# Side-chain edits to a minibinder against a Weissella DUF956 protein

The target was a DUF956 family protein from Weissella.

Target sequence: MIMAQALNSKILLSGNANAMMSPVNIQQGKMYYGDRGMEFRANTRGGYIQIPWKSVKSVSMEIILKFYYRGFFVTTTDGKTFEFVGGKAKQAVNVFRDHLKPEQIMRRKGVMERKRK

Starting binder: SSSSDDDITYLGDGIFLDANGNEIKDYKGYEASPARLSSEPTLLSDKDLAASSDDSPEEIAAKKKKIRKYLKSEGVSEAVLADIDD

The predicted pose of the binder on its target:
């Protein structure tokens, strides 16, 4: 039996987050960003989402109306895409810039911003 | 009753574990909505990070209120909304 161990030995940033697992499965928990990657831990019994920096293909920030950082999507090197809301996403950009290449850090418009036009 | 994905752990590189720590081959129970991914991503620039609204504080507060109401309707928790507001 394998138990999930903490991904990071040093935490640089943390914040409350929702992991949008599916339209009917929204996990409440905390996002932790550290020396080896990002980790989501559910507040109650639930899954862990551990994404080492080396497993990140890209992160895509969702910024509503240029100022509201809703959260971000993480696309992994194996092609999975995770959606996180919150997690102190604006501050997390600084951690991403320290561990990822500039071309891995993306932005996408939200539905509200598209409708504005 | 129906099966649940509640105790799934992801370790990177396509490795998903069930609640007992056993690897799940070809797990397909989590996927971002196609509608959420239809917009064109662009590089996040220093200009984007420095951007601020020209709106007044009152206009910004009104926009935040609308955004928060929308996010609550999507199931976003109050603890998360409070964190975004600082």
């Amino acid at each position: 039996m394998i138990m999930a161990q903490a991904l990071n030995s040093k935490i640089l940033l943390s914040g409350n987050a929702n992991a949008m697992m599916s339209p009917v499965n929204i996990q409440q928990g905390k996002m932790y960003y550290g020396d080896r990657g990002m980790e989501f831990r559910a507040n109650t019994r639930g899954g862990y989402i551990q994404i080492p920096w080396k497993s990140v293909k890209s992160v895509s920030m969702e910024i509503i109306l240029k100022f509201y950082y809703r959260g971000f999507f993480v696309t992994t090197t194996d092609g999975k895409t995770f959606e996180f809301v919150g997690g102190k996403a604006k501050q997390a950009v600084n951690v991403f810039r320290d561990h990822l290449k500039p071309e891995q850090i993306m932005r996408r418009k939200g539905v509200m911003e598209r409708k504005r036009k | 009753s129906s099966s649940s994905d509640d105790d799934i752990t992801y370790l990177g590189d396509g490795i998903f574990l069930d609640a007992n720590g056993n690897e799940i081959k070809d797990y397909k129970g989590y996927e971002a909505s196609p509608a959420r991914l239809s917009s064109e991503p662009t590089l996040l620039s220093d200009k984007d990070l420095a951007a601020s609204s020209d709106d007044s504080p009152e206009e910004i507060a009104a926009k935040k209120k609308k955004i928060r109401k929308y996010l609550k309707s999507e199931g976003v928790s109050e603890a998360v909304l409070a964190d975004i507001d600082d």

All structures were modelled, and every statement about binding is a prediction drawn from the modelled interface, not a measurement.

## The binder's strands, central loop and third helix

Trial 1 put asparagine in place of Gly12 and tryptophan in place of Phe16 in the binder's strands, and computed binding held level. Asn12 lacked the glycine's backbone hydrogen bond to target Gln50, while Trp16 lay against target Phe82 but no longer Lys80. The starting design remained the parent, the best design so far and the basis for further edits.

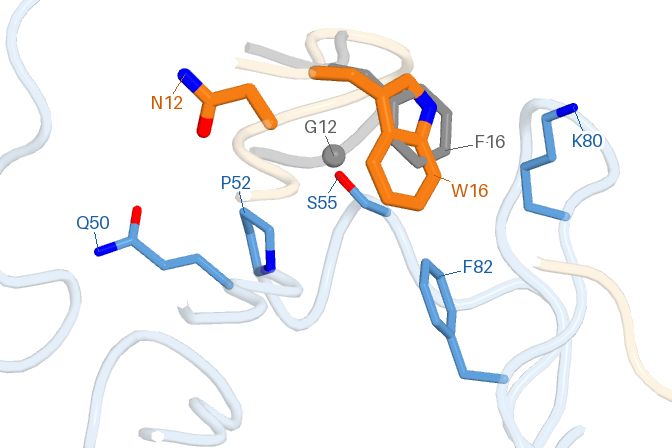
Asparagine in place of Gly12 and tryptophan in place of Phe16 near target Gln50, Lys80 and Phe82, with old side chains gray, new ones orange and target residues blue. The close-ups each come from a single predicted structure, whose polar contacts are dashed; the description keeps to bonds found in a majority of the models.

Trial 2 used tryptophan in place of Thr9, tyrosine in place of Leu71 and leucine in place of Asp85. Computed binding was essentially unchanged. Trp9 spread from target Tyr48 onto Gly46 and Gly47, Tyr71 hydrogen-bonded to target Arg70 and Val111, and Leu85 settled against target Tyr68. These additions, accompanied by losses in the binder's central loop, brought no net benefit and were not kept.

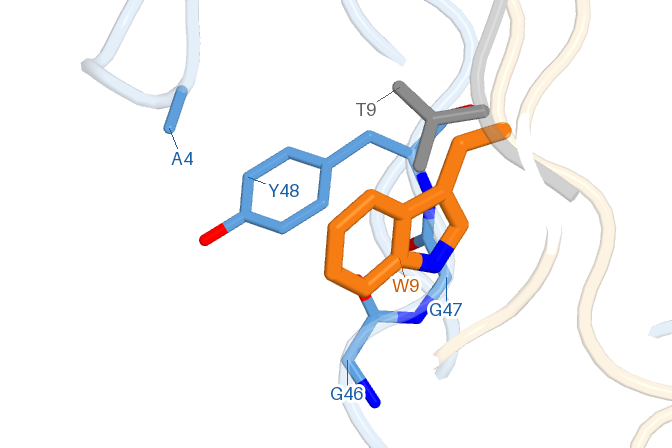
Tryptophan in place of Thr9 beside target Gly46, Gly47 and Tyr48.

With valine in place of Ile8, arginine in place of Ser39 and glutamate in place of Ala51, trial 3 also left computed binding about the same. Arg39 formed a salt bridge with target Glu62 but sat near the positive target Arg108, so attraction and repulsion may have cancelled. Binder positions 8 and 51 only grazed the target before and after.

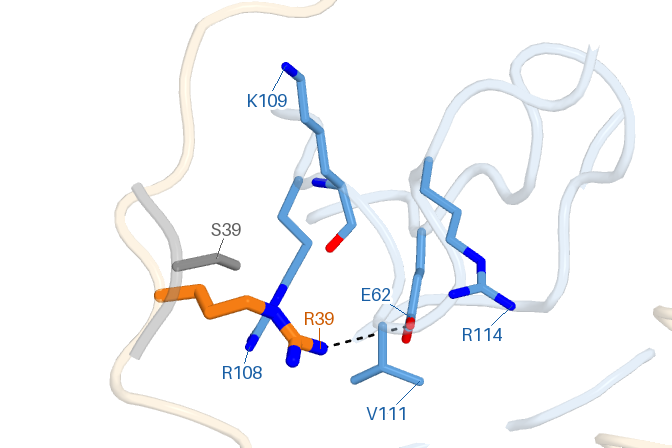
Arginine in place of Ser39 among target Glu62, Arg108, Lys109 and Arg114.

Trial 4 tested asparagine in place of Glu74 alone, and computed binding stayed flat. The neutral amide gave up a salt bridge between the binder's third helix and target Arg70, suggesting that this charge pair contributed little.

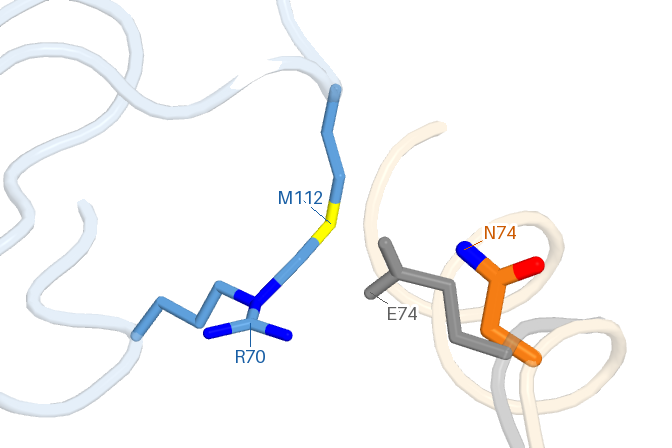
Asparagine in place of Glu74, with target Arg70 and Met112.

Trial 5 combined glutamine in place of Asp7, isoleucine in place of Tyr27 and leucine in place of Ile67, with no appreciable effect on computed binding. Hydrogen bonds from binder positions 7 and 27 to target Gly46 and Lys80, respectively, disappeared. Leu67 left target Met112 but still covered Ile64 and Tyr68, a patch that seemed to accept either aliphatic shape.

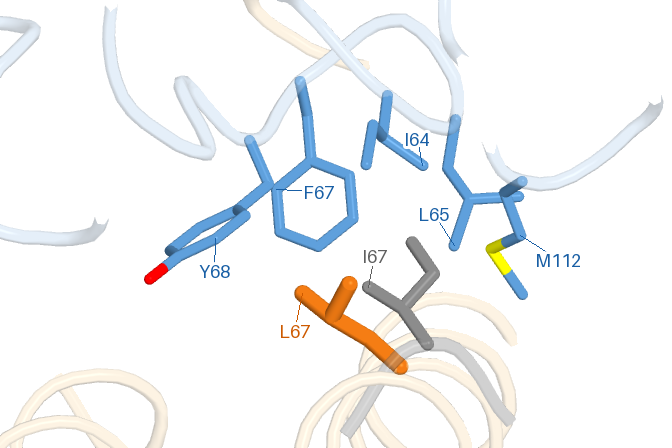
Leucine in place of Ile67 near target Ile64, Tyr68 and Met112.

Trial 6 introduced threonine in place of Gly12, valine in place of Phe16, tryptophan in place of Glu40 and tryptophan in place of Leu43. Computed binding went down. The binder shifted, and its first strand lost backbone pairing from Tyr10 to target Tyr48 and from position 12 to target Gln50. Val16 still touched target Phe82 and Trp40 reached target Val111, but Trp43 abandoned the leucine's contacts with target Glu103 and Met106. The altered strand pairing was a plausible cause, though no edit was isolated, and the parent stood.

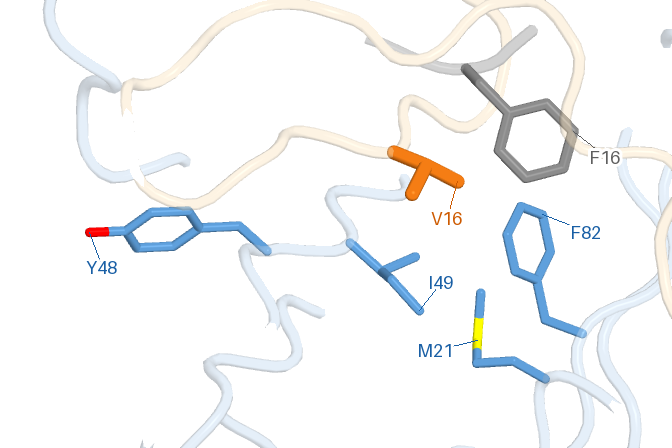
Valine in place of Phe16 near target Ile49 and Phe82, with the old binder laid onto the new pose.

## The central loop and the flanking helices

Lysine in place of Arg36 and glycine in place of Pro41 left computed binding steady in trial 7. Lys36 preserved the salt bridge to target Glu83 and the packing against Phe73, although the bridge to Glu62 was lost. Gly41 withdrew most of the proline's contact with target Met106. Retaining a positive charge at position 36 may have been sufficient.

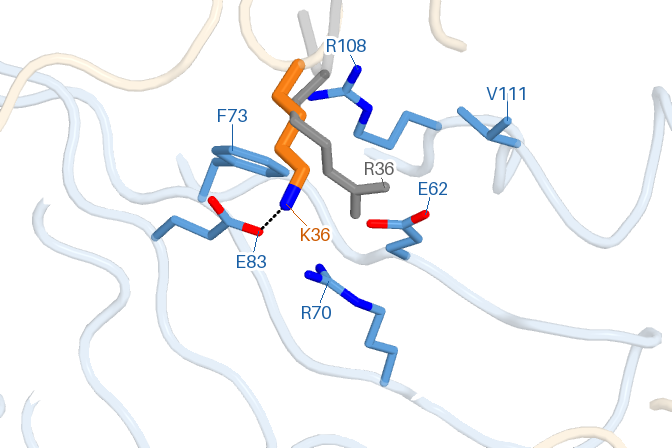
Lysine in place of Arg36 near target Glu62, Phe73 and Glu83.

In trial 8, alanine in place of Ser39 and leucine in place of Ile84 made little difference to computed binding. Ala39 could not make the serine's hydrogen bond to target Lys109, but its backbone still bonded to target Arg108. Leu84, in the fourth helix, stayed against target Tyr68 while leaving Gly86. Together with trial 3, this suggested that position 39 did not need a hydroxyl.

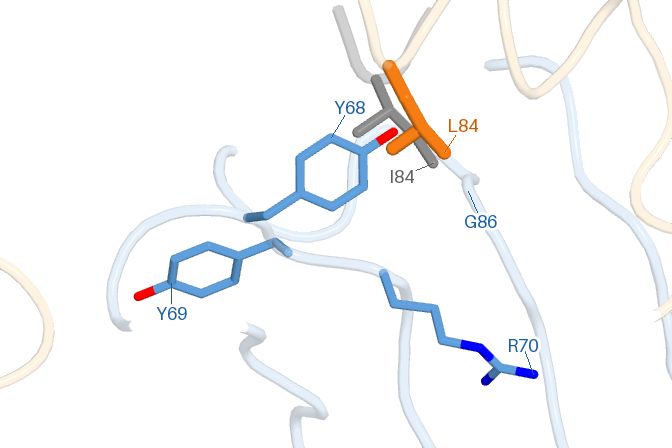
Leucine in place of Ile84 beside target Tyr68 and Gly86.

Trial 9 placed proline in place of Ala32, and computed binding went up. Both residues rested on target Phe73 and Thr81, but neighbouring binder Tyr30 now left target Phe82, gaining a backbone hydrogen bond to Met21 and contacts with Ser22 and Pro23. Proline restricts backbone rotation, so it may have held the loop in a favorable shape. This design became the parent.

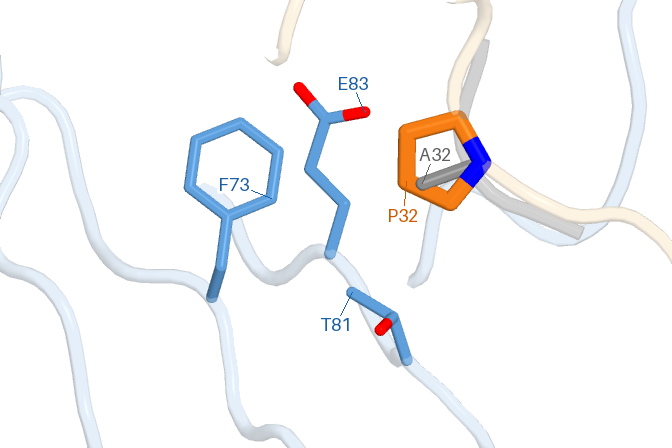
Proline in place of Ala32 against target Phe73, Thr81 and Glu83.

Trial 10 added tryptophan in place of Tyr30 and proline in place of Glu40. Computed binding rose. The tyrosine had lain along target Met20 through Pro23, whereas the larger indole packed against Met21, Gly47, Ile49 and Phe82, a largely nonpolar surface suited to a broad ring. Position 40 remained at the fringe of the interface, where proline might have stiffened the loop. The two contributions could not be separated, and both edits were carried forward.

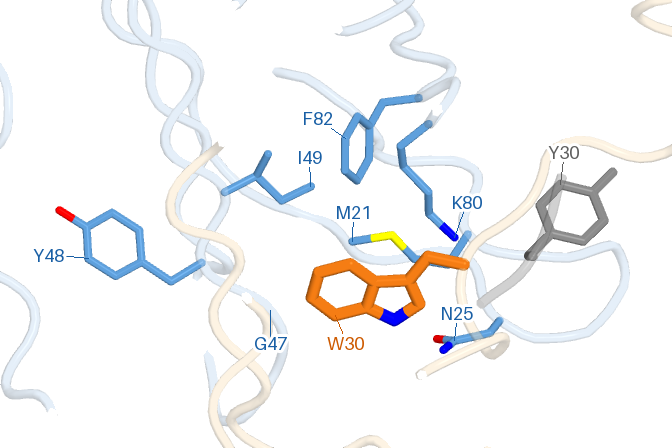
Tryptophan in place of Tyr30 among target Met21, Gly47, Ile49 and Phe82.

Computed binding went up in trial 11, which brought tyrosine in place of Thr42, alanine in place of Leu49 and valine in place of Lys66. Tyr42 kept the backbone pairing with target Arg107 and added both packing and a side-chain hydrogen bond, as suits an aromatic ring beside arginine. Ala49 gave up contact with target Arg97, and its backbone bonded to target Tyr69. Nearby, binder Ala50 bonded to target Lys90 and Ala51 met target Phe67 and Tyr69, suggesting that the smaller residue let this segment settle differently. Val66 merely brushed target Met112. All three edits entered the parent.

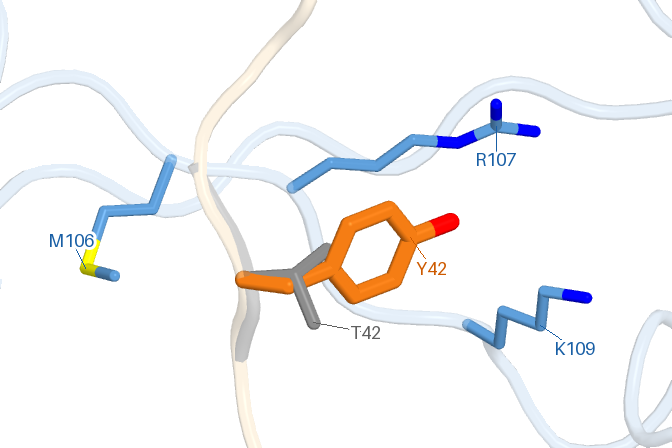
Tyrosine in place of Thr42 beside target Met106, Arg107 and Lys109.

## The loop along target Phe73 and Arg107

Trial 12 carried tryptophan in place of Arg36, isoleucine in place of Lys63 and serine in place of Asp83, and computed binding fell sharply. Trp36 still touched target Phe73 but could not replace the salt bridges to target Glu62 and Glu83. Ile63 preserved contact with target Leu65 and Phe67, and Ser83 gained a hydrogen bond to target Tyr68. Loss of the charge at position 36 was the likeliest explanation, consistent with the tolerated lysine. The edits were discarded.

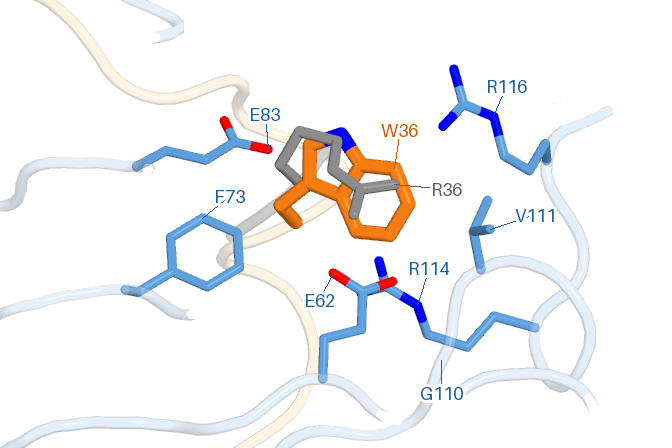
Tryptophan in place of Arg36 near target Glu62, Phe73 and Glu83.

Glutamate in place of Leu37, aspartate in place of Pro40 and leucine in place of Ile84 lowered computed binding in trial 13. Glu37 touched target Thr81 but lost the leucine's packing on target Phe73 and its backbone bond to Arg108. Asp40 made no lasting contact, and Leu84, tolerated earlier, stayed on target Tyr68. Poorer cover for the aromatic ring, or a looser loop, could have accounted for the decline. The parent was retained.

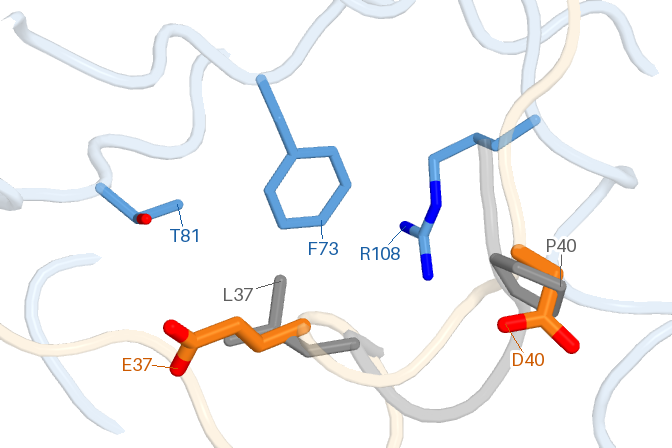
Glutamate in place of Leu37 and aspartate in place of Pro40, with target Phe73, Thr81 and Arg108.

Trial 14 comprised valine in place of Asp7, asparagine in place of Ser38, alanine in place of Tyr42 and leucine in place of Val66. Computed binding dropped. Ala42 held only the backbone pairing with target Arg107, which fitted a useful role for the tyrosine ring. However, Val7 also forfeited a salt bridge to target Arg45, Asn38 lost a hydrogen bond to target Arg114, and Leu66 made no stable contact. The cost could not be assigned to one edit, and none was kept.

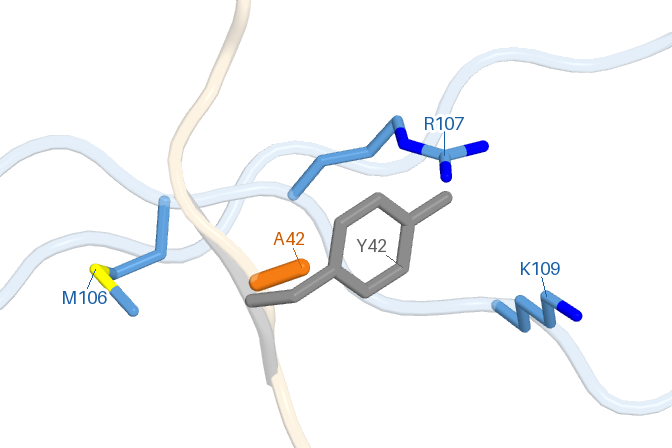
Alanine in place of Tyr42 beside target Met106, Arg107 and Lys109.

Methionine in place of Ala35, in trial 15, left computed binding much as it was. Either residue bonded to target Arg114 through its backbone, and the longer side chain found nothing further to hold. Binder Asp6 lost its salt bridge to target Arg45 without evident cost.

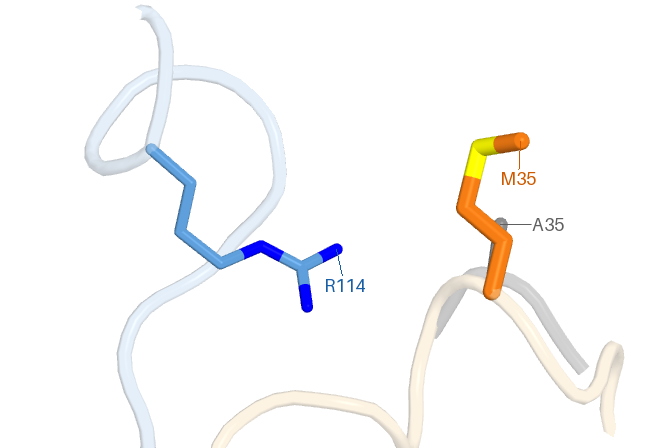
Methionine in place of Ala35 near target Arg114.

Trial 16 tested tyrosine in place of Arg36, phenylalanine in place of Tyr70 and aspartate in place of Glu74. Computed binding went down. Tyr36 packed against target Phe73, Thr81 and Arg108, but the bridges to target Glu62 and Glu83 were gone. Phe70 kept target Met112 while losing Ile64, and Asp74 maintained the bridge to target Arg70. As in trial 12, aromatic packing appeared a poor substitute for positive charge at position 36, and the parent stood.

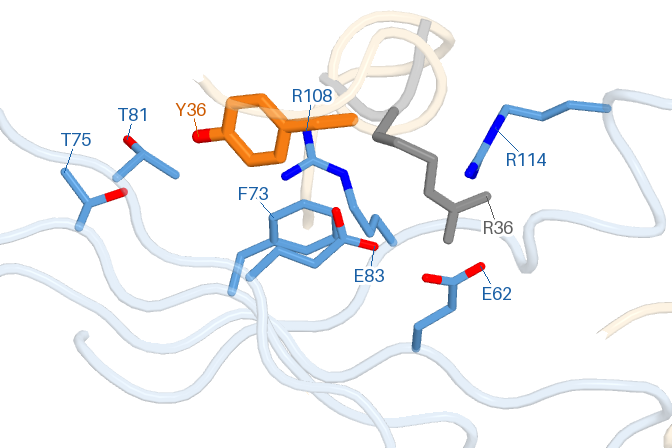
Tyrosine in place of Arg36 among target Glu62, Phe73, Thr81, Glu83 and Arg108.

## Connecting loops and the second strand

Computed binding did not move appreciably in trial 17, with lysine in place of Ser52. Both residues only skimmed target Lys66, so the added charge probably had little to act on. Serine was retained.

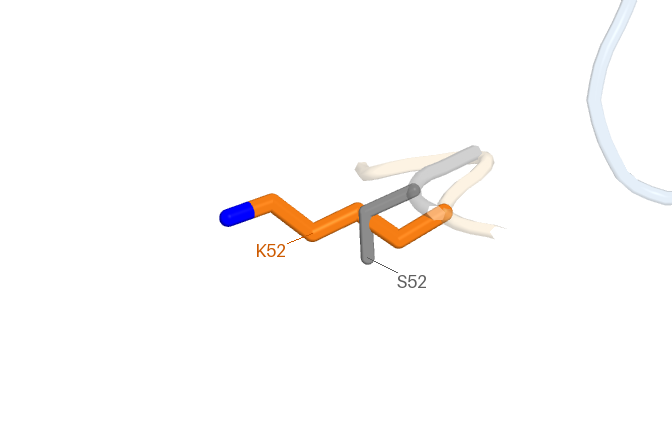
Lysine in place of Ser52, with no target residue close enough to be drawn.

Trial 18 combined isoleucine in place of Leu17, proline in place of Glu31, lysine in place of Ser38 and threonine in place of Ser53. Computed binding went up, although the contacts at these sites did not explain why. Ile17 lay against target Ile2 as leucine had, Pro31 lost a backbone bond to target Met21, Lys38 lost a hydrogen bond to target Arg114, and Thr53 scarcely reached target Phe67. Consecutive prolines at positions 31 and 32 may have helped to set the loop's shape. All four edits passed into the parent.

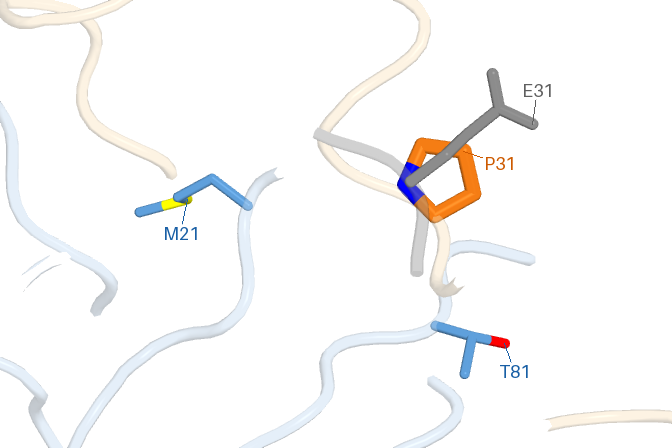
Proline in place of Glu31 near target Met21 and Thr81.

Trial 19 used isoleucine in place of Gly21, tyrosine in place of Trp30, isoleucine in place of Leu37 and valine in place of Ala51. Computed binding went down steeply. The binder moved on the target, and Ile21 lost the glycine's backbone pairing with target Ile2. Tyr30 lay on target Ser22 and Pro23, vacating the Met21, Ile49 and Phe82 surface, while Ile37 came away from target Phe73. Val51 added contact with target Lys90. The simultaneous loss of several anchors probably outweighed that gain, and the edits were dropped.

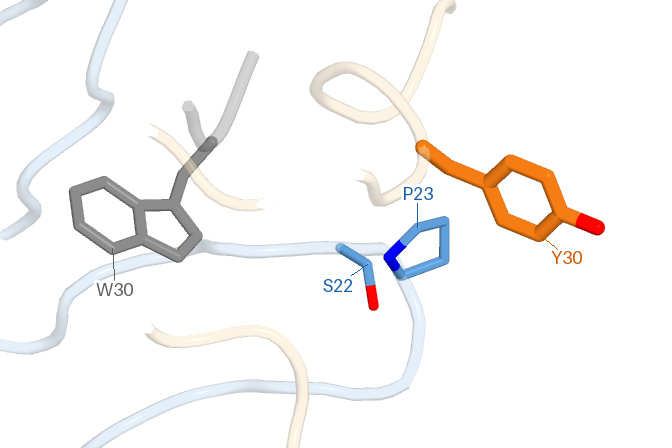
Tyrosine in place of Trp30 near target Ser22 and Pro23, with the old binder laid onto the new pose.

## The interface as a whole

The best design came from trial 18 and accumulated the edits of trials 9, 10, 11 and 18. Its computed binding was far above that of the starting binder, and its interface was modelled with confidence.

Final binder: SSSSDDDITYLGDGIFIDANGNEIKDYKGWPPSPARLKSPPYLLSDKDAAASTDDSPEEIAAKKKVIRKYLKSEGVSEAVLADIDD

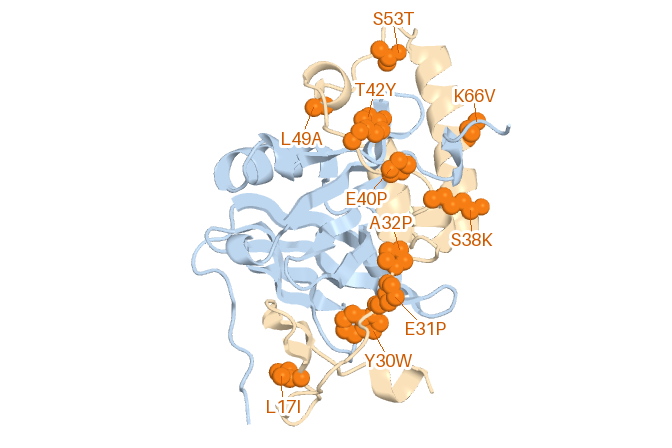
The final complex, with the target pale blue, the binder pale orange and side chains that differ from the start shown as orange spheres.

The predictions favored a binder that paired its backbone with the target at two sites: Tyr10 and Gly12 along target Tyr48 and Gln50, and Tyr42 and Leu44 along target Arg107 and Ile105. The binder's third and fourth helices supplied nonpolar cover for target Ile64, Phe67, Tyr68 and Val85.

In the binder's central loop, the clearest single-edit preference was proline at position 32, over target Phe73 and Thr81. Grouped edits pointed to tryptophan at 30 for target Met21, Ile49 and Phe82, a positive side chain at 36 for target Glu62 and Glu83, leucine at 37 against target Phe73, and tyrosine at 42 against target Arg107. Prolines at 31 and 40 and alanine at 49 also accompanied predicted gains.

The predictions disfavored designs with an aromatic residue at 36, glutamate or isoleucine at 37, or combinations of edits that displaced the first strand. Longer side chains at binder positions 35 and 52 offered no computed benefit, and the salt bridge from position 74 appeared dispensable.